User: The target is a DUF2218 domain-containing protein from Alteromonadaceae, possibly just one domain of it: MSIIEQVASQKQADFIADLQVSGFNPSKMINRLCKHFSHKINAVWNENQGFIEFEMGFCQLDAQGELLVFQCGAKTESELTEITDCMDSHFIRFAKQADESVRPLLMWRVTHTKEGNQND

The starting design is a nanobody: QVQLVESGGGLVQAGDSLTLSCAASGRTFSKLNLGWFRQHPGKEREFVASIIKFISAPYYADSVKGRFTISRDDVKNMVYLQMNSLKPEDTAVYYCAAARNGYNLDSPEYYDYWGQGTQVTVSS

Computed backbone of the complex, before any changes:
């Protein structure tokens, strides 16, 4: 079990957002994102995995071949949206720095981990 | 500039326990990731344990998990390694190390500051 997997296993969330992106170097993007956030908050990463700990939740990154996989988690949906908005803006900015012509479409899939007793 | 000094090494019997300490001076200690590495004779340094800045989350090499515990005291600027159920294969020079960022914290080449090491010898 990697260090990133060990750290991630200690975190829990009620709301999860997943994203998969292709067309970018996953290891370089993991490094750019994690290094950027590590100046102000906790981030741990290697060439294939990353974990960013926000005050309101987390973002896990994983390189699967040429695919970059994100999983963000938070206790509330609004906190999760803050994290995914942050990740969106930084991903788009760093992608454009590598190739100004890119226009990535980021489609997060949000799920609620507690399915049985929702307040409607 | 950060200076790290290990202590607590020595000669023990298999099955014994030992606590290593590392005193840090210099920069804000709480902003550093801290680790323990060890070097067997004729081998490269290998990862033992690390404890992440801010949240103090610990993680371990598989060979020591369940036997060793890393901890930190940000008030006293100390990091500790509690070693239980020691085995002859734990015989090594143990190094305290600190890293400014979180990249490859299981690799010695990405740690910025190092202590001089303390010898641990476990006899059968």
């Amino acid at each position: 079990m990697s260090i990133i997997e060990q750290v991630a296993s200690q975190k829990q969330a009620d709301f999860i957002a997943d994203l998969q992106v292709s067309g970018f170097n996953p290891s370089k993007m993991i490094n750019r994102l994690c290094k950027h956030f590590s100046h102000k908050i906790n981030a741990v990463w290697n060439e294939n995995q990353g974990f960013i700990e926000f005050e309101m939740g987390f973002c896990q990154l994983d390189a699967q071949g040429e695919l970059l996989v994100f999983q963000c988690g938070a206790k509330t949906e609004s906190e999760l949206t803050e994290i995914t908005d942050c990740m969106d803006s930084h991903f788009i900015r760093f992608a454009k720095q590598a190739d100004e012509s890119v226009r990535p479409l980021l489609m997060w899939r949000v799920t609620h981990t507690k399915e049985g007793n929702q307040n409607d | 500039q950060v200076q790290l000094v290990e202590s607590g090494g020595g000669l023990v019997q298999a099955g014994d326990s030992l606590t290593l300490s590392c005193a840090a001076s210099g920069r804000t200690f709480s902003k550093l990731n801290l680790g323990w590495f060890r070097q067997h004779p004729g081998k490269e340094r290998e990862f033992v344990a690390s404890i992440i800045k801010f949240i103090s989350a610990p993680y371990y090499a598989d060979s020591v998990k369940g036997r060793f515990t890393i901890s930190r005291d940000d008030v006293k600027n100390m990091v500790y390694l509690q070693m239980n159920s020691l085995k002859p294969e734990d015989t090594a020079v143990y190094y305290c190390a600190a890293a400014r960022n979180g990249y490859n914290l299981d690799s010695p080449e990405y740690y910025d500051y190092w202590g001089q090491g303390t010898q641990v010898t476990v006899s059968s």

How does it sit on the target?

Expert: All structures and binding outcomes here are computed predictions, not measurements. Numbering runs sequentially along each chain, with no antibody scheme.

In the binder's CDR3 loop, Gly102 and Asn104 form backbone-to-backbone hydrogen bonds with Trp45, in a target strand. Binder Asn101 and Tyr103 lie against that tryptophan, Tyr103 and Asn104 touch target Asn46, and Asn104 hydrogen-bonds to target Glu47. In CDR2, Ile52 meets target Val7 and Val44, Phe54 meets target Asn42, and Ile55 meets target Glu53. Binder Tyr59 rests on Ile3 and Gln6 in a target helix.

User: What does Leu105Arg do in the binder's CDR3?

Expert: It ranks far worse than the starting design. Leu105 lightly brushes target Ile3 and Val44, and with arginine the binder cannot be placed reliably. A long, charged side chain probably suits these hydrophobic neighbours poorly.

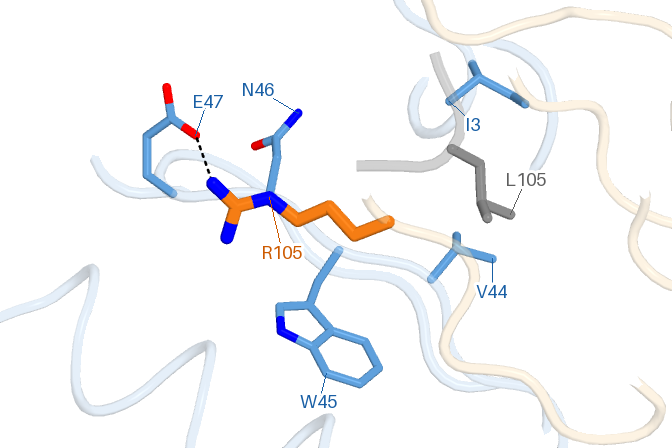
Leu105Arg near target Ile3 and Val44, with the old side chain in gray, the new one in orange and target residues in blue. Here and below, any dashes link polar atoms that lie close in one sampled model; only those that persist from model to model count as bonds in the text.

User: And Asn104Leu, next door?

Expert: This variant also ranks far worse, and its pose is uncertain. Leucine is about the size of asparagine but lacks its amide, so it cannot offer a side-chain hydrogen bond to target Glu47. That loss of polarity may be the cost.

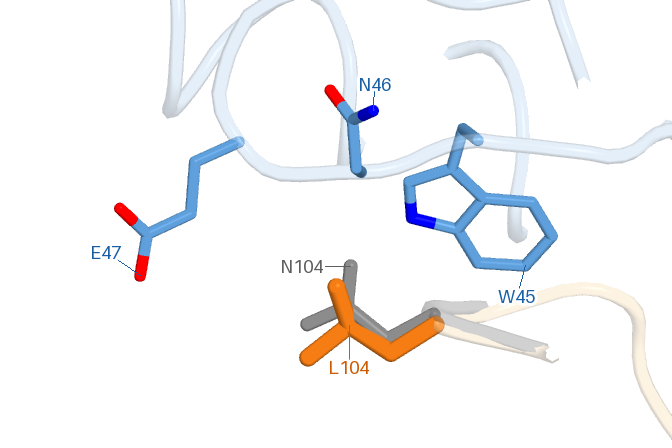
Asn104Leu beside target Trp45, Asn46 and Glu47.

User: What about Tyr103Arg+Asn104Leu?

Expert: The pair ranks far worse than the start. It removes both the amide and the ring that lies against target Trp45 and Asn46, and no dependable pose emerges. Since Asn104Leu is very damaging alone, the arginine's share is unknown.

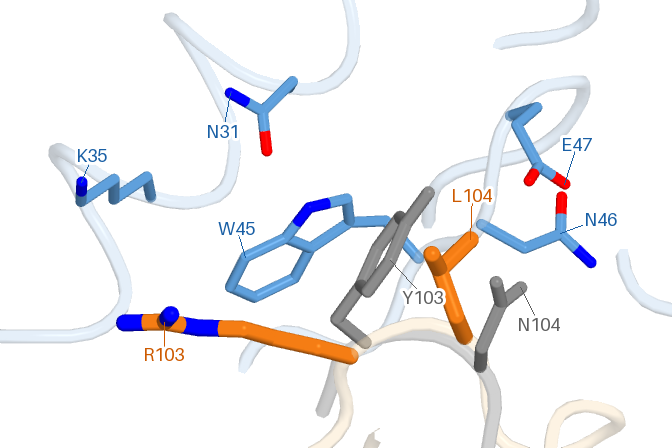
Tyr103Arg+Asn104Leu with target Lys35, Trp45, Asn46 and Glu47.

User: How does Ile52Val+Asn101Arg fare?

Expert: It ranks worse. The shorter valine keeps target Val44 but no longer reaches Val7, while the arginine exchanges packing against target Trp45 for a hydrogen bond to His39. Either loss of packing could matter, and this variant does not separate them.

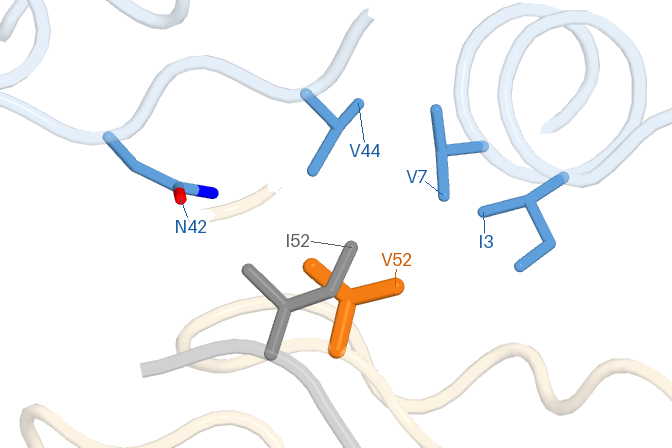
Ile52Val among target Ile3, Val7, Asn42 and Val44.

User: What happens with Asn101Glu?

Expert: The ranking is about the same, so the mutation is not kept. Glutamate gives up the contact with target Trp45 and forms a salt bridge with Lys35, in a target helix. The gain and loss may roughly cancel.

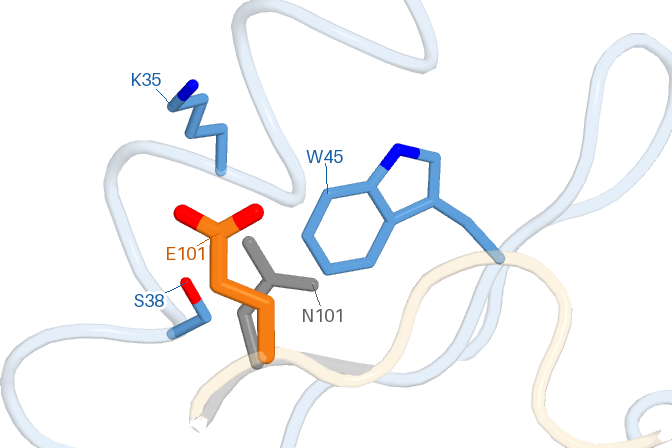
Asn101Glu with target Lys35, Ser38 and Trp45.

User: And Phe54Tyr, in CDR2?

Expert: It ranks about level with the start, which remains the running best. Phenylalanine rests against target Asn42, whereas tyrosine only grazes it. This suggests that the contact contributes little and that the added hydroxyl finds no useful partner.

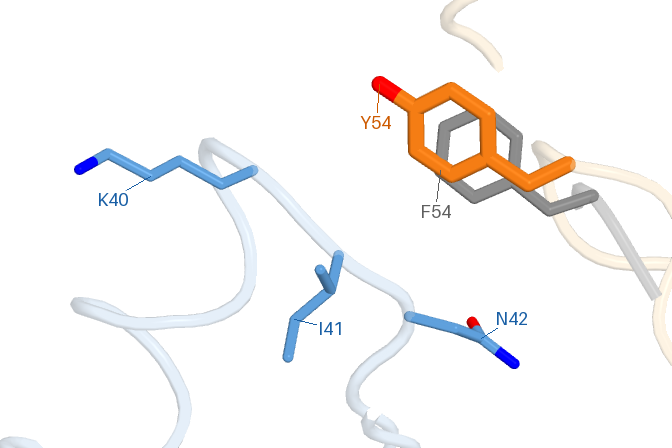
Phe54Tyr beside target Lys40, Ile41 and Asn42.

User: What does Ile52Leu do?

Expert: It leaves the ranking essentially unchanged and is not carried forward. Leucine keeps target Val44 and trades Val7 for Asn42. Elsewhere, binder Phe54 picks up target Ile41, and binder Tyr59 picks up target Val7. Moving the side chain's branch seems to redistribute packing without a net gain here.

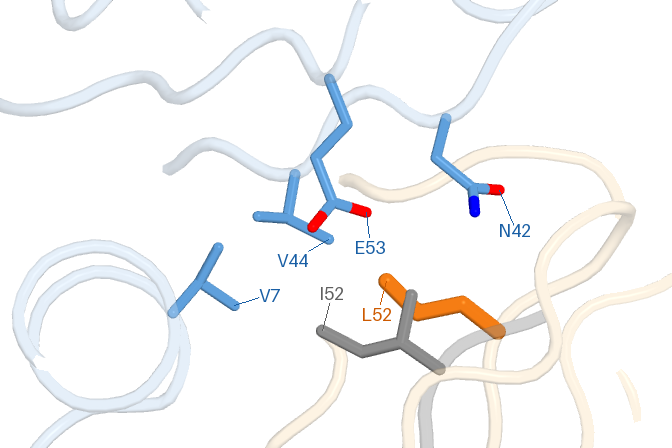
Ile52Leu among target Val7, Asn42, Val44 and Glu53.

User: How about Tyr103Leu?

Expert: That ranks far worse, with no trustworthy placement of the binder. Tyrosine presents a broad, flat ring to target Trp45 and Asn46, which branched leucine cannot reproduce. Hydrophobic character alone appears insufficient at this position.

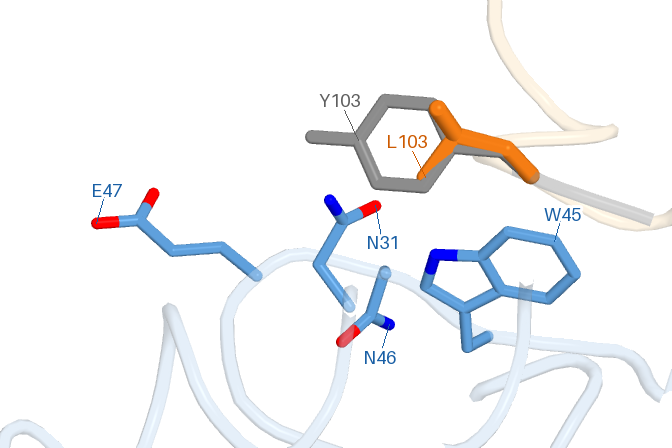
Tyr103Leu with target Asn31, Trp45, Asn46 and Glu47.

User: What comes of Ile52Tyr+Asn104Gly?

Expert: This variant ranks worse than the start. It puts a large ring where isoleucine meets target Val7 and Val44, and removes the side chain beside target Asn46 and Glu47. Crowding or a looser CDR3 could be responsible, but the pose is too uncertain to tell.

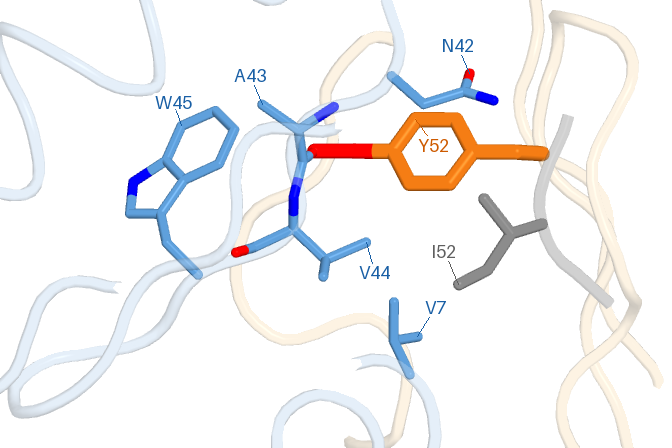
Ile52Tyr near target Val7, Asn42 and Val44.

User: And Asn101Phe+Asp106Phe?

Expert: Together they rank far worse. Originally, Asn101 lies against target Trp45 and Asp106 just skims target Ile3. Phenylalanines might seem suited to those hydrophobic partners, yet no reliable complex is predicted. One or both rings may be too bulky for this loop.

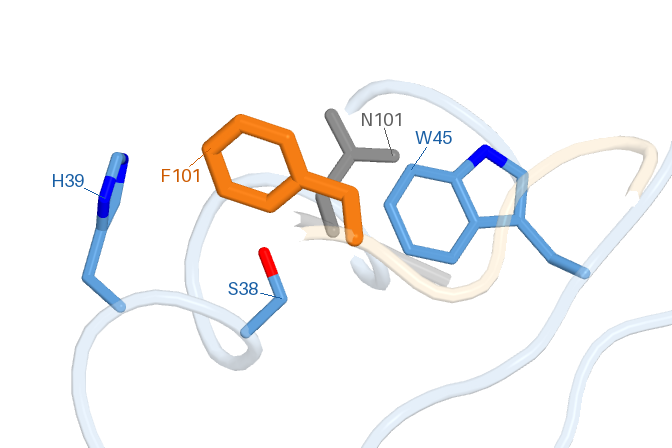
Asn101Phe with target Ser38, His39 and Trp45.

User: What about Lys53Leu+Gly102Ile?

Expert: It ranks far worse, and the binder has no settled pose. Lys53 makes only glancing contact with target Ser38, Ile41 and Asn42, while Gly102 bonds to the backbone of target Trp45. A branched side chain could obstruct that close approach, though the lysine's replacement may also contribute.

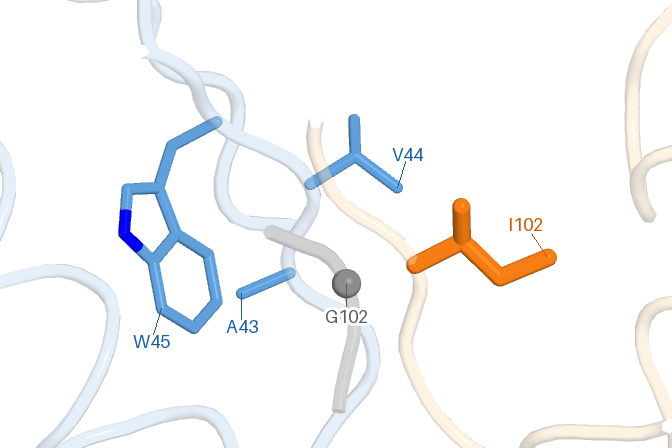
Gly102Ile beside target Ala43, Val44 and Trp45.

User: How does Asn33Tyr+Asn101Glu compare?

Expert: It ranks better and becomes the running best. In CDR1, Asn33 hardly reaches target Asn42. The longer tyrosine hydrogen-bonds to that residue and to the backbone of target Ala43, and also leans on target Val44. Binder Glu101 again pairs with target Lys35. Because Asn101Glu alone changes little, the gain probably comes from the tyrosine, either by itself or together with the glutamate.

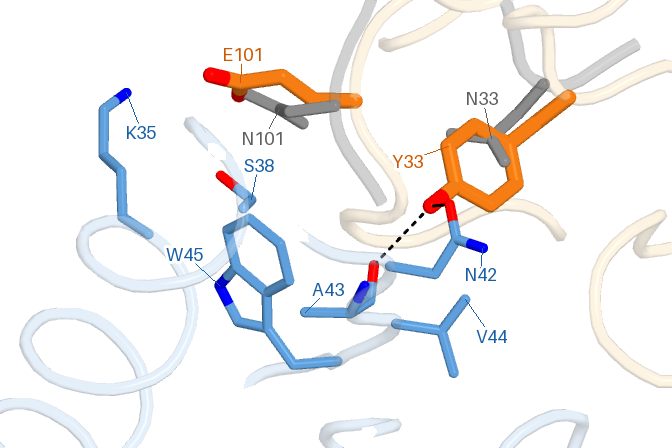
Asn33Tyr+Asn101Glu with target Lys35, Asn42, Ala43, Val44 and Trp45.

User: On that design, what does Tyr59Gly+Ser107Arg do?

Expert: This variant ranks better, so both mutations are carried forward. Beforehand, Tyr59 hydrogen-bonds to the backbone of target Met1 and covers Ser2, Ile3 and Gln6, whereas glycine merely brushes Gln6. In CDR3, Ser107 has no stable partner, but arginine forms a salt bridge with target Glu47.

Elsewhere, binder Ala57 and Asp106 gain packing against target Val7 and Ile3 respectively, binder Pro58 gains a backbone hydrogen bond to target Gln10, and binder Phe54 loses contact with target Glu53. Removing the ring may let CDR2 settle against the helix, but neither mutation can be credited alone.

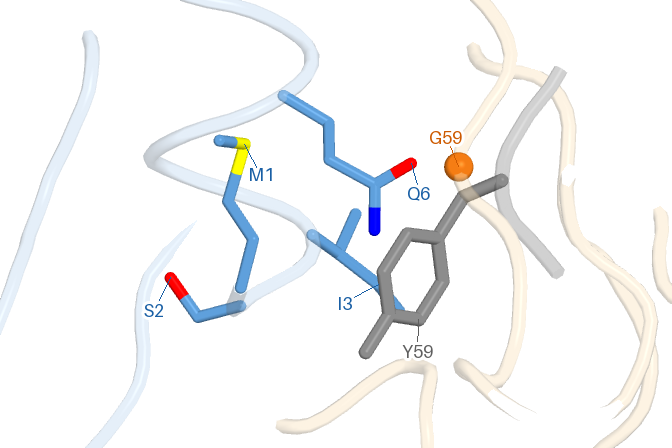
Tyr59Gly beside target Met1, Ser2, Ile3 and Gln6.

User: What happens with Ile52Tyr+Lys53Asn?

Expert: It ranks worse than the running best. Tyrosine touches the same target residues as isoleucine, Val7, Asn42 and Val44, so its bulk adds no partner. The shorter Asn53 loses the lysine's packing against target Asn42, and binder Asp106 loses target Ile3. Those losses may explain the drop, with either mutation at fault.

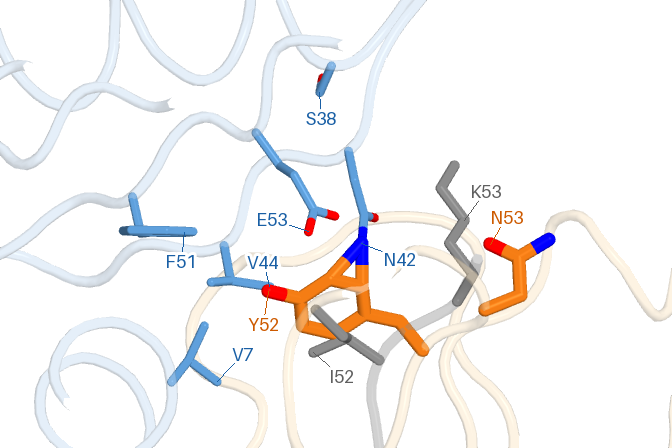
Ile52Tyr+Lys53Asn with target Val7, Ser38, Asn42 and Val44.

User: And Asn104Leu in this background?

Expert: It ranks far worse here too. Leucine retains the backbone bond to target Trp45 and the contact with Asn46, but loses the hydrogen bond to Glu47. Binder Ala57 also shifts from target Val7 to Gln10, and binder Pro58 loses its bond to that glutamine. With the backbone pairing intact, the asparagine side chain itself appears important.

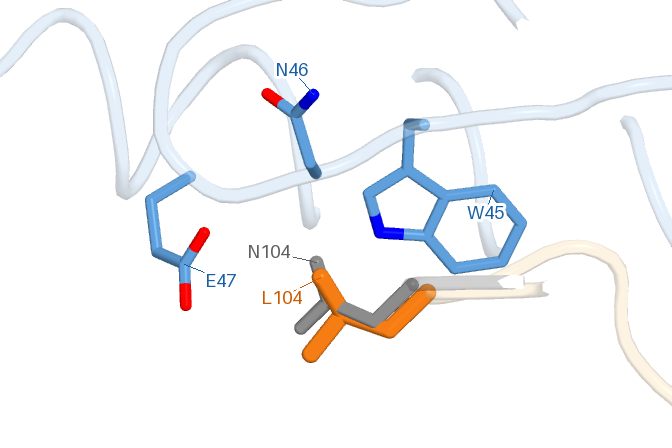
Asn104Leu with target Trp45, Asn46 and Glu47.

User: What does Ile52Leu do on the running best?

Expert: Here it ranks better and is kept. Leucine touches target Val7, Asn42 and Val44 just as isoleucine does, so its own contacts do not explain the gain. Nearby, binder Lys53 gains hydrogen bonds to the backbones of target Ser38 and Ile41, and binder Ser56 gains one to target Glu53.

In exchange, binder Tyr33 and Ile55 lose packing against target Val44 and Glu53 respectively, and binder Arg107 loses its salt bridge. The new bonds may outweigh these losses. Since the same mutation is neutral on the starting design, its value seems to depend on its surroundings.

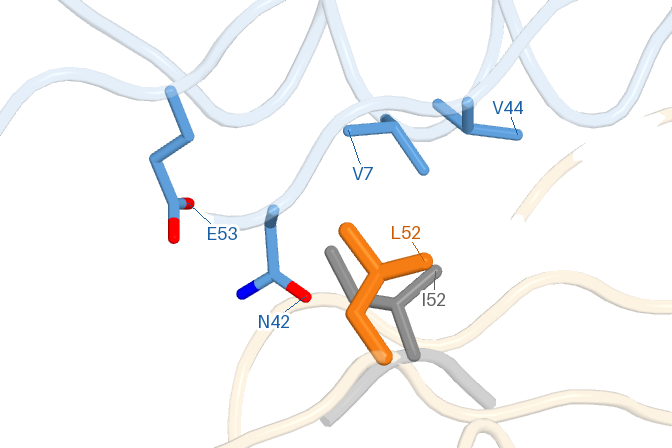
Ile52Leu with target Val7, Asn42, Val44 and Glu53.

User: How about Phe54Ile+Gly102Phe?

Expert: The pair ranks far worse and yields no credible pose. Phe54 only skims target Lys40, Ile41 and Asn42, whereas Gly102 pairs with the backbone of target Trp45. Crowding at the glycine position is the likelier cause, as with Gly102Ile, although neither variant isolates it.

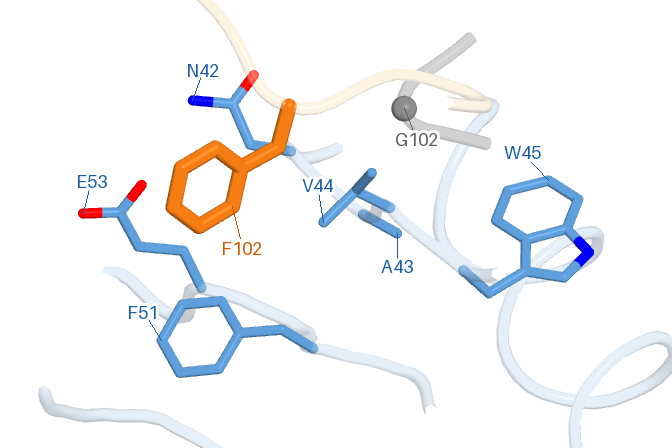
Gly102Phe near target Asn42, Ala43, Val44 and Trp45.

User: Which design is best overall?

Expert: It carries Asn33Tyr+Ile52Leu+Tyr59Gly+Asn101Glu+Ser107Arg, ranks far better than the start, and has a confidently predicted interface.

Its sequence is: QVQLVESGGGLVQAGDSLTLSCAASGRTFSKLYLGWFRQHPGKEREFVASILKFISAPGYADSVKGRFTISRDDVKNMVYLQMNSLKPEDTAVYYCAAAREGYNLDRPEYYDYWGQGTQVTVSS

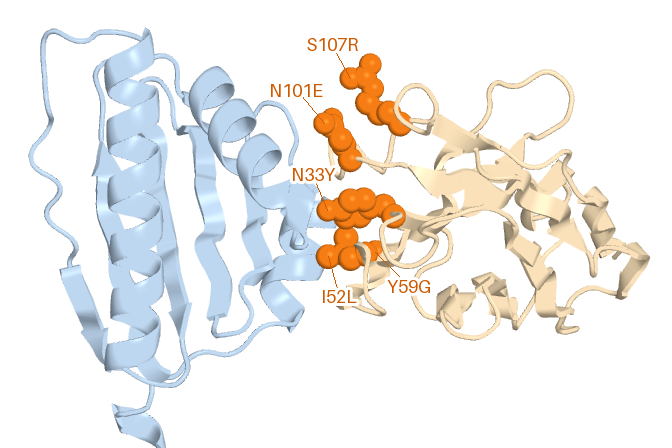
The whole final complex, with the target in pale blue, the binder in pale orange and side chains that differ from the start as orange spheres.

User: What does this target want from a binder?

Expert: The predictions favor a CDR3 that pairs its backbone with target Trp45, using glycine at binder position 102, an aromatic tyrosine at 103 and a polar asparagine at 104, with hydrophobic Leu105 against target Val44. Binder Glu101 complements target Lys35, though it brings no gain alone, and Tyr33 reaches from CDR1 to the backbone of target Ala43.

In CDR2, they favor a medium-sized aliphatic residue at 52 against target Val7 and Val44, preferably leucine once the other mutations are present, with Lys53 and Ser56 supplying hydrogen bonds. Binder Gly59 and Arg107 are favored as a pair, although the arginine's salt bridge does not persist.

The predictions argue against arginine at binder position 105 and leucine at 103 or 104. Less certainly, because these appear only in combinations, they also disfavor bulky residues at 102, valine or tyrosine at 52, and phenylalanines at 101 and 106.